Nanobody variants against a basic strand of mannose-6-phosphate isomerase

An arginine heads the most distinctive feature of this site, a run of three consecutive basic residues (RRK) on one strand of the target, mannose-6-phosphate isomerase. The binder is a nanobody. All structures and binding effects described here were computed, not measured, and may be mistaken.

Target sequence: MKNDNFRTALWTGKFLQLTLMSIEDEIGVEMHPNLDQFIRLEQGEGIIMMGDSRDNLNFRRKVRDAYAIIIPAGIWHNLINTGREPIKLYSIYAPPQHPWGTVHETREDAEENH

Starting nanobody sequence: QVQLAETGGGLVQPGGARTLSCAASESLDNISFLGWYRQAPGKPRELVAEISARGRKYYGDSLKGRFTISRDNAANTVNLQMNNLAPEDTALYYCNAVVEADEDFKSYWGQGTQVTVSS

Predicted starting complex, target first:
Amino acid sequence: MKNDNFRTALWTGKFLQLTLMSIEDEIGVEMHPNLDQFIRLEQGEGIIMMGDSRDNLNFRRKVRDAYAIIIPAGIWHNLINTGREPIKLYSIYAPPQHPWGTVHETREDAEENH
Amino acid sequence: QVQLAETGGGLVQPGGARTLSCAASESLDNISFLGWYRQAPGKPRELVAEISARGRKYYGDSLKGRFTISRDNAANTVNLQMNNLAPEDTALYYCNAVVEADEDFKSYWGQGTQVTVSS
């Protein structure tokens, strides 16, 4: 399924949520205290950043299509786009993070609806 | 190996302004992230500002728009403009460069420049 929105919640169940994302610049620094997150890159390249605090994202790794990322609960993180094309990815939150049917057309929309 | 040299520290009155500068031994085009961290006595080192190779800027939560990071490719420097300084801004300020390695990223640090805010 093709997605051009920053985030589209494709499926929301009781125990997990599948989202599609299109990242032009970055996801944005965030932390989820009560869920784990899985990310699989389908297109593009970037850098995943993680750390124990918002002000110290000292774990950094290059990622590209076919890479998987596990972000445990409580870990501050960001994913930045280092390529010319948007990063296309899907993400699984366990348990769900966003309301059923959520669509954020841009990163700014996602930041406003937190 | 990237060497970093900070300048611009010193004593500043409350409400004052100061610009820190960091000269890099390698072209800024070869550095993935450039930034400033600070450490006050008894506190952990914290992010002040960081700029990515694509120009995206990040600031620490406590700075509330008082600080601005910029890069000067001609001078091969990264600069931190600090406005409306307060005693809580007193700290040793470190320049940081994050450079792509084969499988990973490697951080380089300057020796730091002290900024002291007091009347």

Numbering is sequential along each chain and follows no antibody scheme. The basic run is R60, R61 and K62 of the target. In the starting model, three acidic binder residues paired with it: E50 (CDR2) with R60, E100 (CDR3) with K62 and D104 (CDR3) with R61. F105 (CDR3) lay across I47 and all three basic residues, while F33 (CDR1) covered I47 and I80. On the target's acidic side, R56 (CDR2) formed salt bridges with D25 and E26. R54 (CDR2) hydrogen-bonded to the backbone of N81 and G83. The framework contributed L47, which paired backbone to backbone with D55, and D61, which formed a salt bridge with target R54. This design was the first current lead.

The first variant carried three swaps, Y58->N in CDR2 with D104->K and F105->Q in CDR3. Computed against the current lead, the combination was strongly negative for binding. Y58 had only grazed E26 and N78, but D104 had paired with R61 and F105 had covered I47 and the basic run. The variant could not be placed reliably, so its own contacts are unknown. A likely factor is charge: K104 would set a positive side chain against R61. The three swaps were not separated, and the lead stayed.

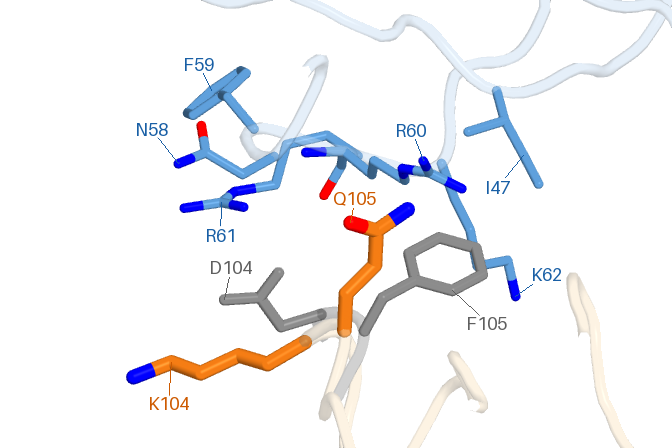
Close-up of F105->Q and D104->K, laid onto the earlier design's pose, with the old side chains in gray, the new ones in orange and target residues I47, N58, F59, R60, R61 and K62 in blue. Dashes in these pictures mark polar contacts in a single prediction; the text counts only contacts that most of the models share.

The next variant paired F33->G in CDR1 with F105->N in CDR3. Its predicted engagement of the target waned, a plain loss, and the lead was kept. Both phenylalanines had rested on I47, F33 also reaching I80 and F105 the basic run. No dependable model of the new contacts was obtained. The loss probably reflects the removal of two large nonpolar surfaces, though the shares of the two swaps cannot be told apart.

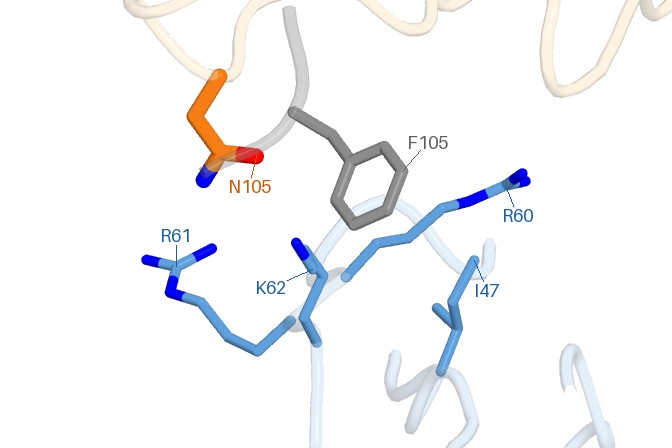
Close-up of F105->N, laid onto the earlier design's pose, with target residues I47, R60, R61 and K62.

F105->Q was then modelled as a single swap in CDR3. The binder's predicted affinity for the target fell steeply, and the lead did not change. F105 had packed against I47, R60, R61 and K62; where Q105 would sit was uncertain. Glutamine is polar and lacks an aromatic ring, so it probably covers I47 and the flat parts of the basic side chains less well. Here the effect belongs to position 105 alone.

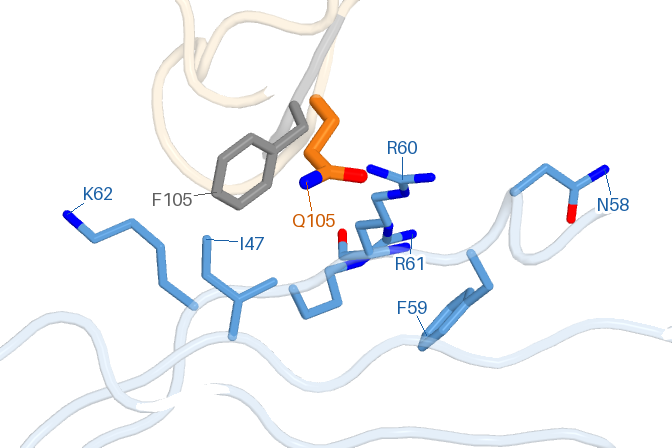
Close-up of F105->Q, laid onto the earlier design's pose, with target residues I47, N58, F59, R60, R61 and K62.

Another variant combined F33->Y in CDR1 with Y58->F in CDR2, adding a hydroxyl at one position and removing one at the other. Computed against the current lead, it was strongly negative for binding, and it was set aside. F33 had packed on I47 and I80, whereas Y58 had made only slight contact with E26 and N78. The new pose was too uncertain to read. A polar hydroxyl may suit the nonpolar I47 and I80 poorly, but the pair leaves that unproven.

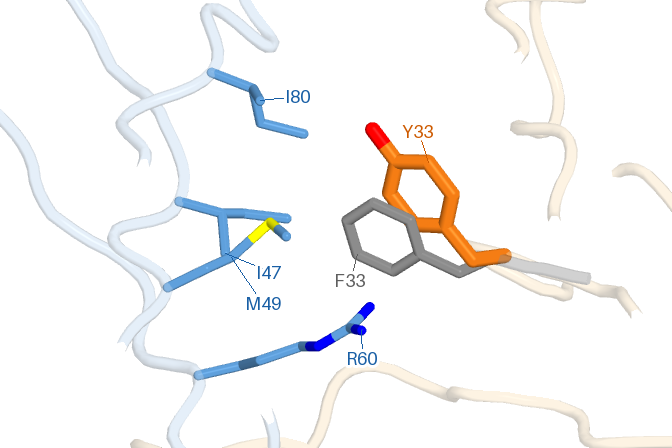
Close-up of F33->Y, laid onto the earlier design's pose, with target residues I47, M49, R60 and I80.

R56->Y, in CDR2, was tested by itself. Predicted engagement of the target waned clearly, and the lead remained in place. R56 had formed salt bridges with D25 and E26, although it also sat near the like-charged R107. The contacts of Y56 were not resolved. Tyrosine carries no positive charge to offer the two acids, which probably accounts for the loss.

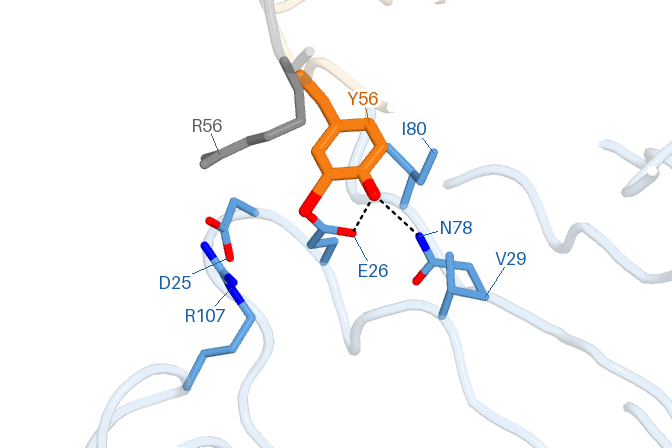
Close-up of R56->Y, with target residues D25, E26, V29, N78, I80 and R107.

A triple variant brought in F33->L (CDR1), Y58->I (CDR2) and D104->L (CDR3). Its predicted affinity dropped by a large margin, leaving the lead as it was. The swaps touched the F33 packing on I47 and I80, the light Y58 contact and the D104 salt bridge with R61. No trustworthy pose was available for the replacements. Leucine cannot pair with R61 by charge, a probable contributor, but the three effects remain tangled.

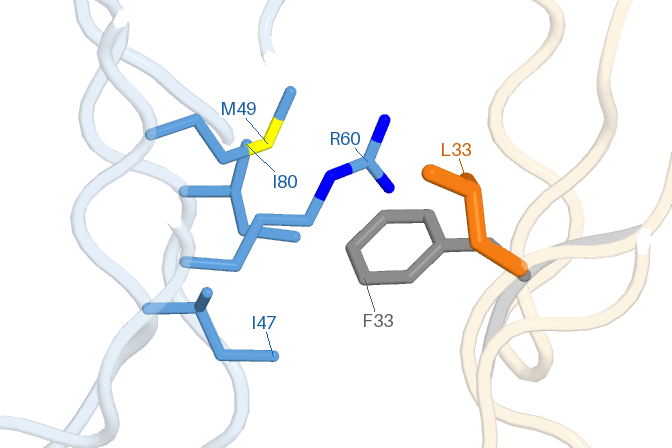
Close-up of F33->L, laid onto the earlier design's pose, with target residues I47, M49, R60 and I80.

F33->Y and Y58->F were next modelled together with R56->S. Computed against the current lead, the triple was strongly negative for binding and was not carried forward. Besides the F33 packing and the slight Y58 contact, it altered the R56 salt bridges with D25 and E26. The model did not settle the new contacts. Serine is short and uncharged, so it likely leaves those acids unpaired; however, the other two swaps had already been predicted to do badly without it.

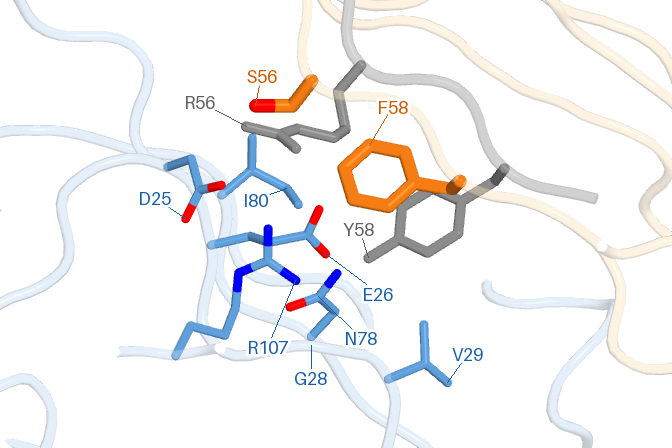
Close-up of Y58->F and R56->S, with target residues D25, E26, G28, V29, N78, I80 and R107.

A further variant joined R56->K and Y58->N in CDR2 to F105->M in CDR3. Predicted engagement waned, again plainly, and the lead held. K56 kept the positive charge that had faced D25 and E26, N58 replaced a side chain in only light contact, and M105 replaced the ring over I47 and the basic run. Its pose was not reliable. Methionine is nonpolar but not aromatic, so a poorer cover at 105 is one possible reason, not an isolated one.

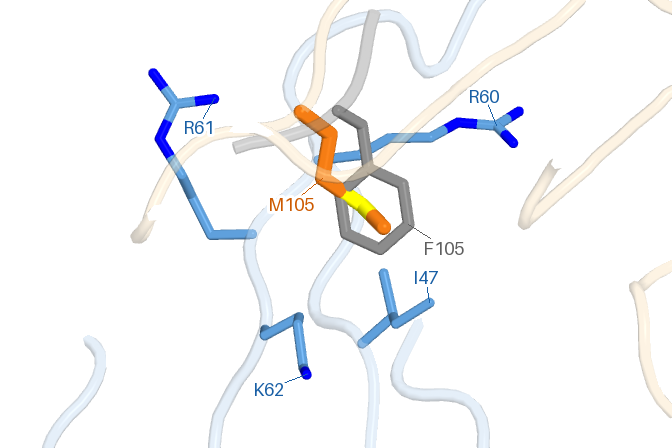
Close-up of F105->M, with target residues I47, R60, R61 and K62.

R54->T and R56->E in CDR2 were combined with D104->Y in CDR3. The predicted affinity fell heavily, and the lead was retained. R54 had hydrogen-bonded to the backbone of N81 and G83, R56 had bridged to D25 and E26, and D104 had bridged to R61. The replacements could not be located with confidence. E56 would put a negative charge opposite two acids, a likely source of repulsion, although all three swaps may have contributed.

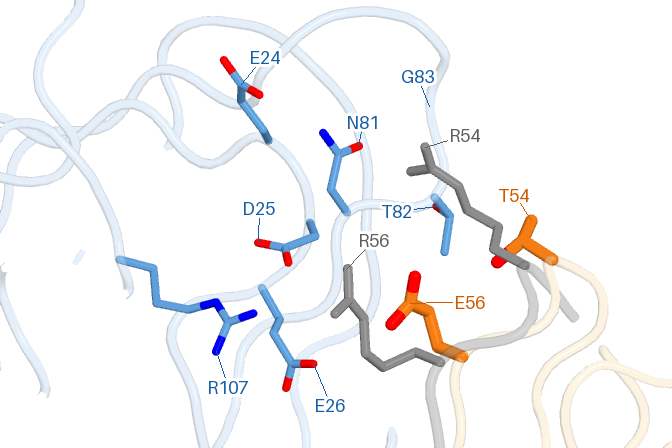
Close-up of R56->E and R54->T, with target residues E24, D25, E26, N81, T82, G83 and R107.

D102->G changed one CDR3 residue that had no steady contact with the target. Computed against the current lead, the swap was positive for binding, a plain gain, and the D102->G design became the new lead. G102 itself only grazed K62. The visible change was next door, where E103 gained a backbone-to-backbone hydrogen bond with K62 and another hydrogen bond to Y67. The small, uncharged glycine may have let the loop sit closer, but the contacts do not prove it.

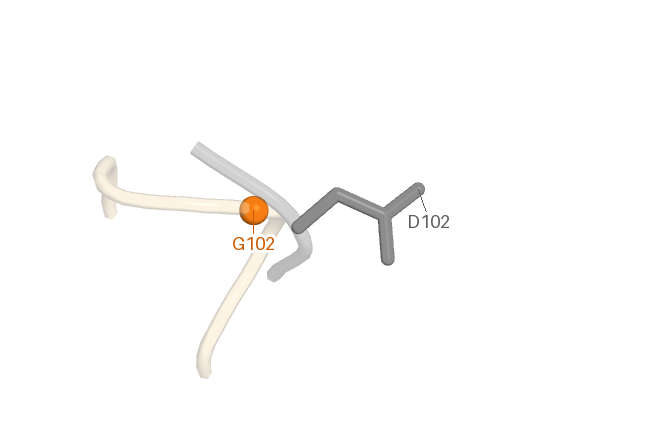
Close-up of D102->G, with no target residue close enough to be drawn.

On this lead, three neighboring CDR3 residues were changed at once: E103->T, D104->E and F105->M. Predicted engagement of the target waned, and the lead stood. T103 lost the hydrogen bonds to K62 and Y67 and merely brushed R61 and K62. E104 packed on R61, which D104 had only lightly touched in this lead. M105 kept I47 and R60 but no longer covered R61 and K62, and R54 lost its bond to the N81 backbone. The weaker cover from M105 and the lost E103 bonds both fit the result, and neither can be singled out.

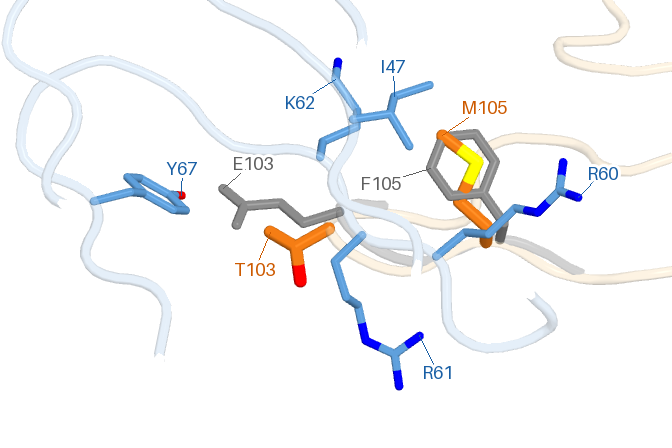
Close-up of F105->M and E103->T, with target residues I47, R60, R61, K62 and Y67.

Y58->F was then examined alone. With this swap the predicted affinity held steady, so the lead was not replaced. Y58 had lightly touched E26, N78 and I80; F58 packed properly on I80, a sensible match of nonpolar surfaces. F33 also gained M49, while R54 moved its hydrogen bond from the backbone of N81 to that of T82. These modest gains did not translate into a predicted improvement. The result also makes F33->Y the likelier culprit in the earlier F33->Y and Y58->F pair, allowing for the different starting lead.

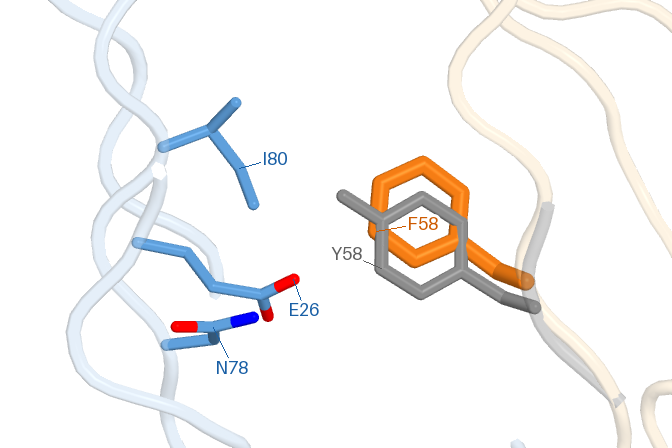
Close-up of Y58->F, with target residues E26, N78 and I80.

The next variant held E50->V in CDR2 and F105->Y in CDR3. Computed against the current lead, it was strongly negative for binding and was dropped. E50 had formed a salt bridge with R60, and F105 had covered I47 and the basic run. The new contacts could not be modelled dependably. Valine has no charge with which to answer R60, a probable cost, but any effect of the added hydroxyl at 105 is mixed in with it.

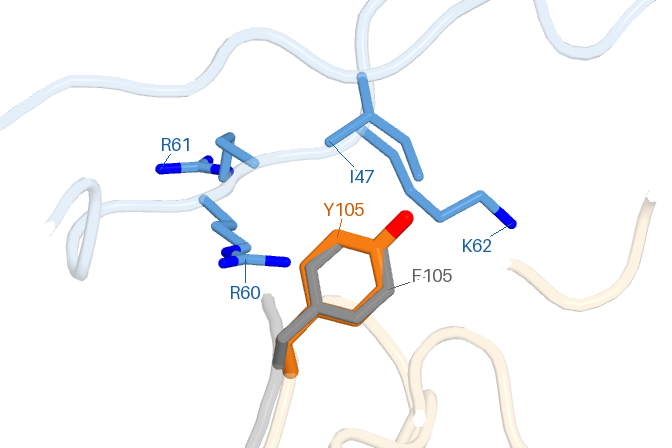
Close-up of F105->Y, laid onto the earlier design's pose, with target residues I47, R60, R61 and K62.

R56->K was paired with Y58->F, both in CDR2. Predicted engagement of the target intensified, a plain gain, and the double variant became the current lead. In the previous lead R56 had only packed on D25; K56 formed salt bridges with D25 and E26 and also packed on E26. F58 again packed on I80, F33 reached M49 and R54 added a bond to the T82 backbone. Since Y58->F alone had been neutral on the same lead, the gain probably depends on K56, by itself or together with F58.

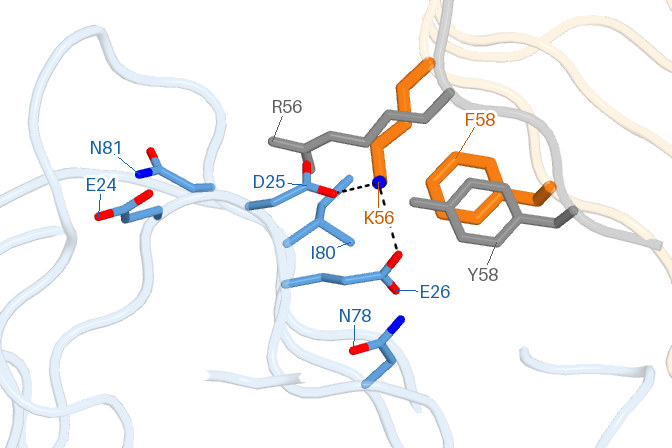
Close-up of R56->K and Y58->F, with target residues E24, D25, E26, N78, I80 and N81.

Three residues without steady target contacts were swapped next: S52->L in CDR2, and V98->R and V99->T in CDR3. The predicted affinity rose plainly, and this variant took over as the lead. R98 hydrogen-bonded to both the side chain and the backbone of N58 and packed on R60, despite the like charge there. L52 and T99 still made no steady contact. F33 gained R60 but lost M49, and K56 no longer packed on E26. The new polar contacts of R98 are the likeliest explanation, though the three swaps were never separated.

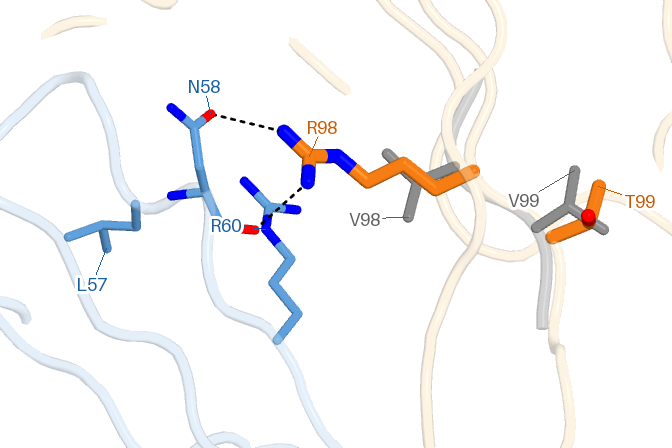
Close-up of V98->R and V99->T, with target residues L57, N58 and R60.

R98->S was tested with E103->Y, both in CDR3. Computed against the current lead, the pair was negative for binding, and the lead was kept. S98 lost every contact R98 had made with N58 and R60. Y103 kept the backbone pairing with K62 and packed on K62 and Y67, but gave up the hydrogen bond to Y67. F33 regained M49 and K56 regained E26, evidently without making up the difference. The short serine probably cannot replace arginine's reach, although Y103 may share the blame.

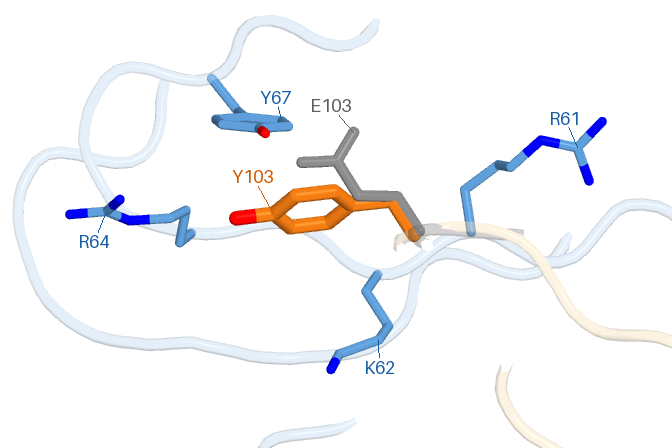
Close-up of E103->Y, with target residues R61, K62, R64 and Y67.

E103->D shortened a CDR3 acid by one carbon. Predicted engagement of the target persisted essentially unchanged, so the lead was not replaced. D103 kept the backbone pairing with K62 and the hydrogen bond to Y67, while its packing moved from Y67 to K62. Keeping the acid, and with it both hydrogen bonds, plausibly explains the neutral result.

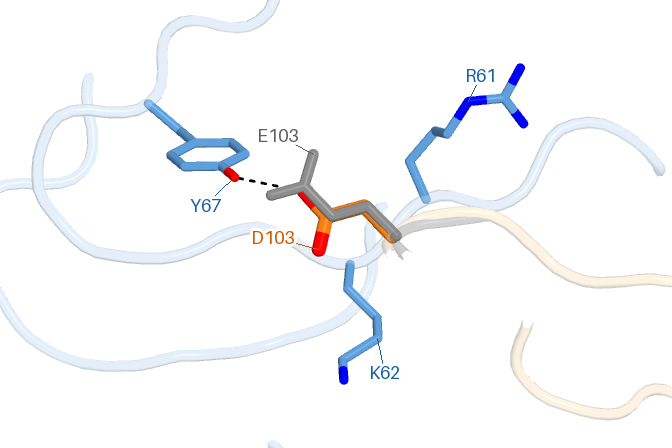
Close-up of E103->D, with target residues R61, K62 and Y67.

K57->L replaced a charged CDR2 residue with a nonpolar one. The predicted affinity held steady, and the lead was unchanged. Neither K57 nor L57 made steady contact with the target, which fits a neutral swap. Around it, K56 regained its packing on E26, while R98 kept its bond to the N58 backbone but lost the one to the side chain.

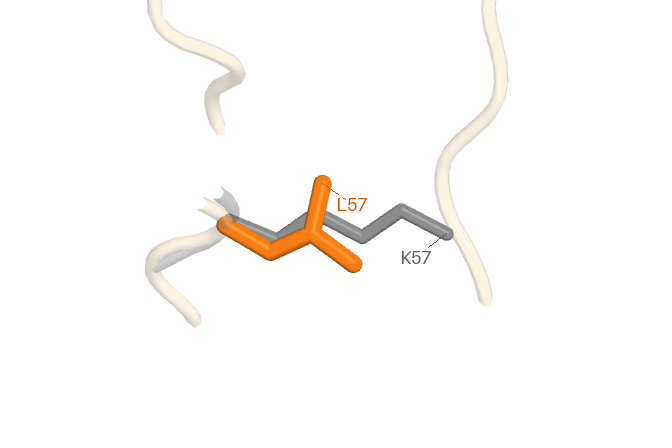
Close-up of K57->L, with no target residue close enough to be drawn.

E100->L and F105->L were combined in CDR3. Computed against the current lead, the pair was strongly negative for binding and was not adopted. E100 had formed a salt bridge with K62, and F105 had covered I47 and the basic run. No reliable pose showed what the leucines did. L100 cannot answer the charge of K62, and L105 has no aromatic ring; either loss could matter, and the pair does not say which dominates.

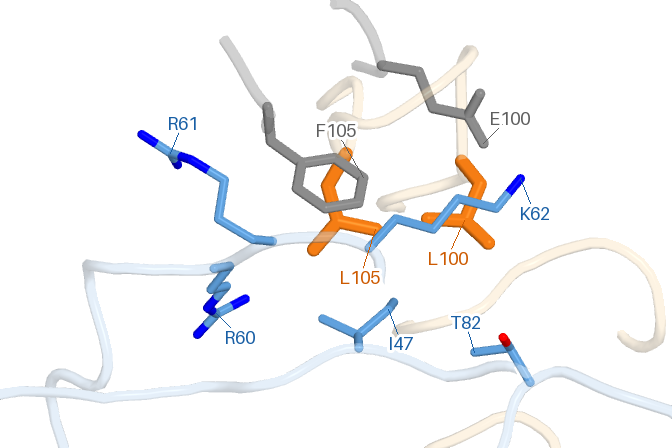
Close-up of F105->L and E100->L, with target residues I47, R60, R61, K62 and T82.

The best design overall was therefore the lead that had gained S52->L, V98->R and V99->T on top of D102->G, R56->K and Y58->F. It was predicted to bind far better than the starting nanobody, with moderate confidence in its modelled interface.

Final nanobody sequence: QVQLAETGGGLVQPGGARTLSCAASESLDNISFLGWYRQAPGKPRELVAEILARGKKFYGDSLKGRFTISRDNAANTVNLQMNNLAPEDTALYYCNARTEAGEDFKSYWGQGTQVTVSS

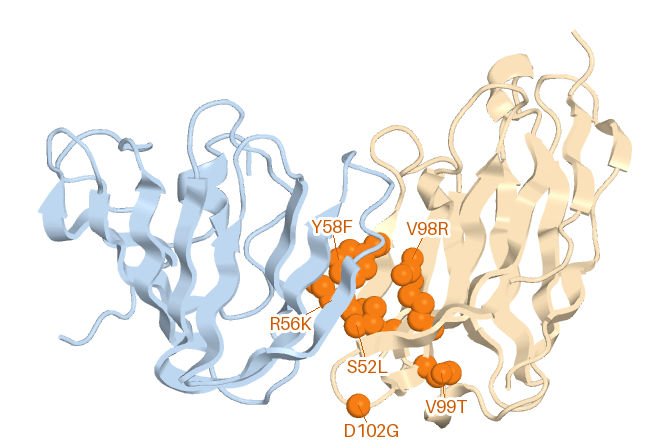
The whole final complex, with the target in pale blue, the binder in pale orange and the side chains that differ from the start shown as orange spheres.

Taken together, the predictions favor a binder that answers the target's charges in two places and covers the nonpolar surface between them. Against R60, R61 and K62, they favor acids at 50, 100 and 104. Every variant that removed one of these acids was predicted to do worse, but always with other swaps present, so the individual costs are unknown. Position 103 favors an acid, glutamate or aspartate, that can bond to Y67 while its backbone pairs with K62.

Position 105 favors phenylalanine over I47 and the basic run. Glutamine alone was predicted to be very damaging, and asparagine, methionine, tyrosine and leucine appeared only in losing combinations. Phenylalanine at 33 is supported in the same way, with less certainty, since glycine, tyrosine and leucine were never tried there alone. Position 58 tolerates tyrosine or phenylalanine, the latter packing on I80.

Facing D25 and E26, position 56 favors a positive side chain. Lysine featured in a predicted gain, tyrosine alone was unfavorable, and serine and glutamate fared badly in company. Arginine at 98 is a promising partner for N58, though its share of the gain was not isolated. Glycine at 102 was favored on its own, a reminder that a residue with little contact can still matter through its neighbors. The designs to avoid, on these predictions, are those that place positive charge against the basic strand, negative charge against D25 and E26, or a polar side chain where F105 lies.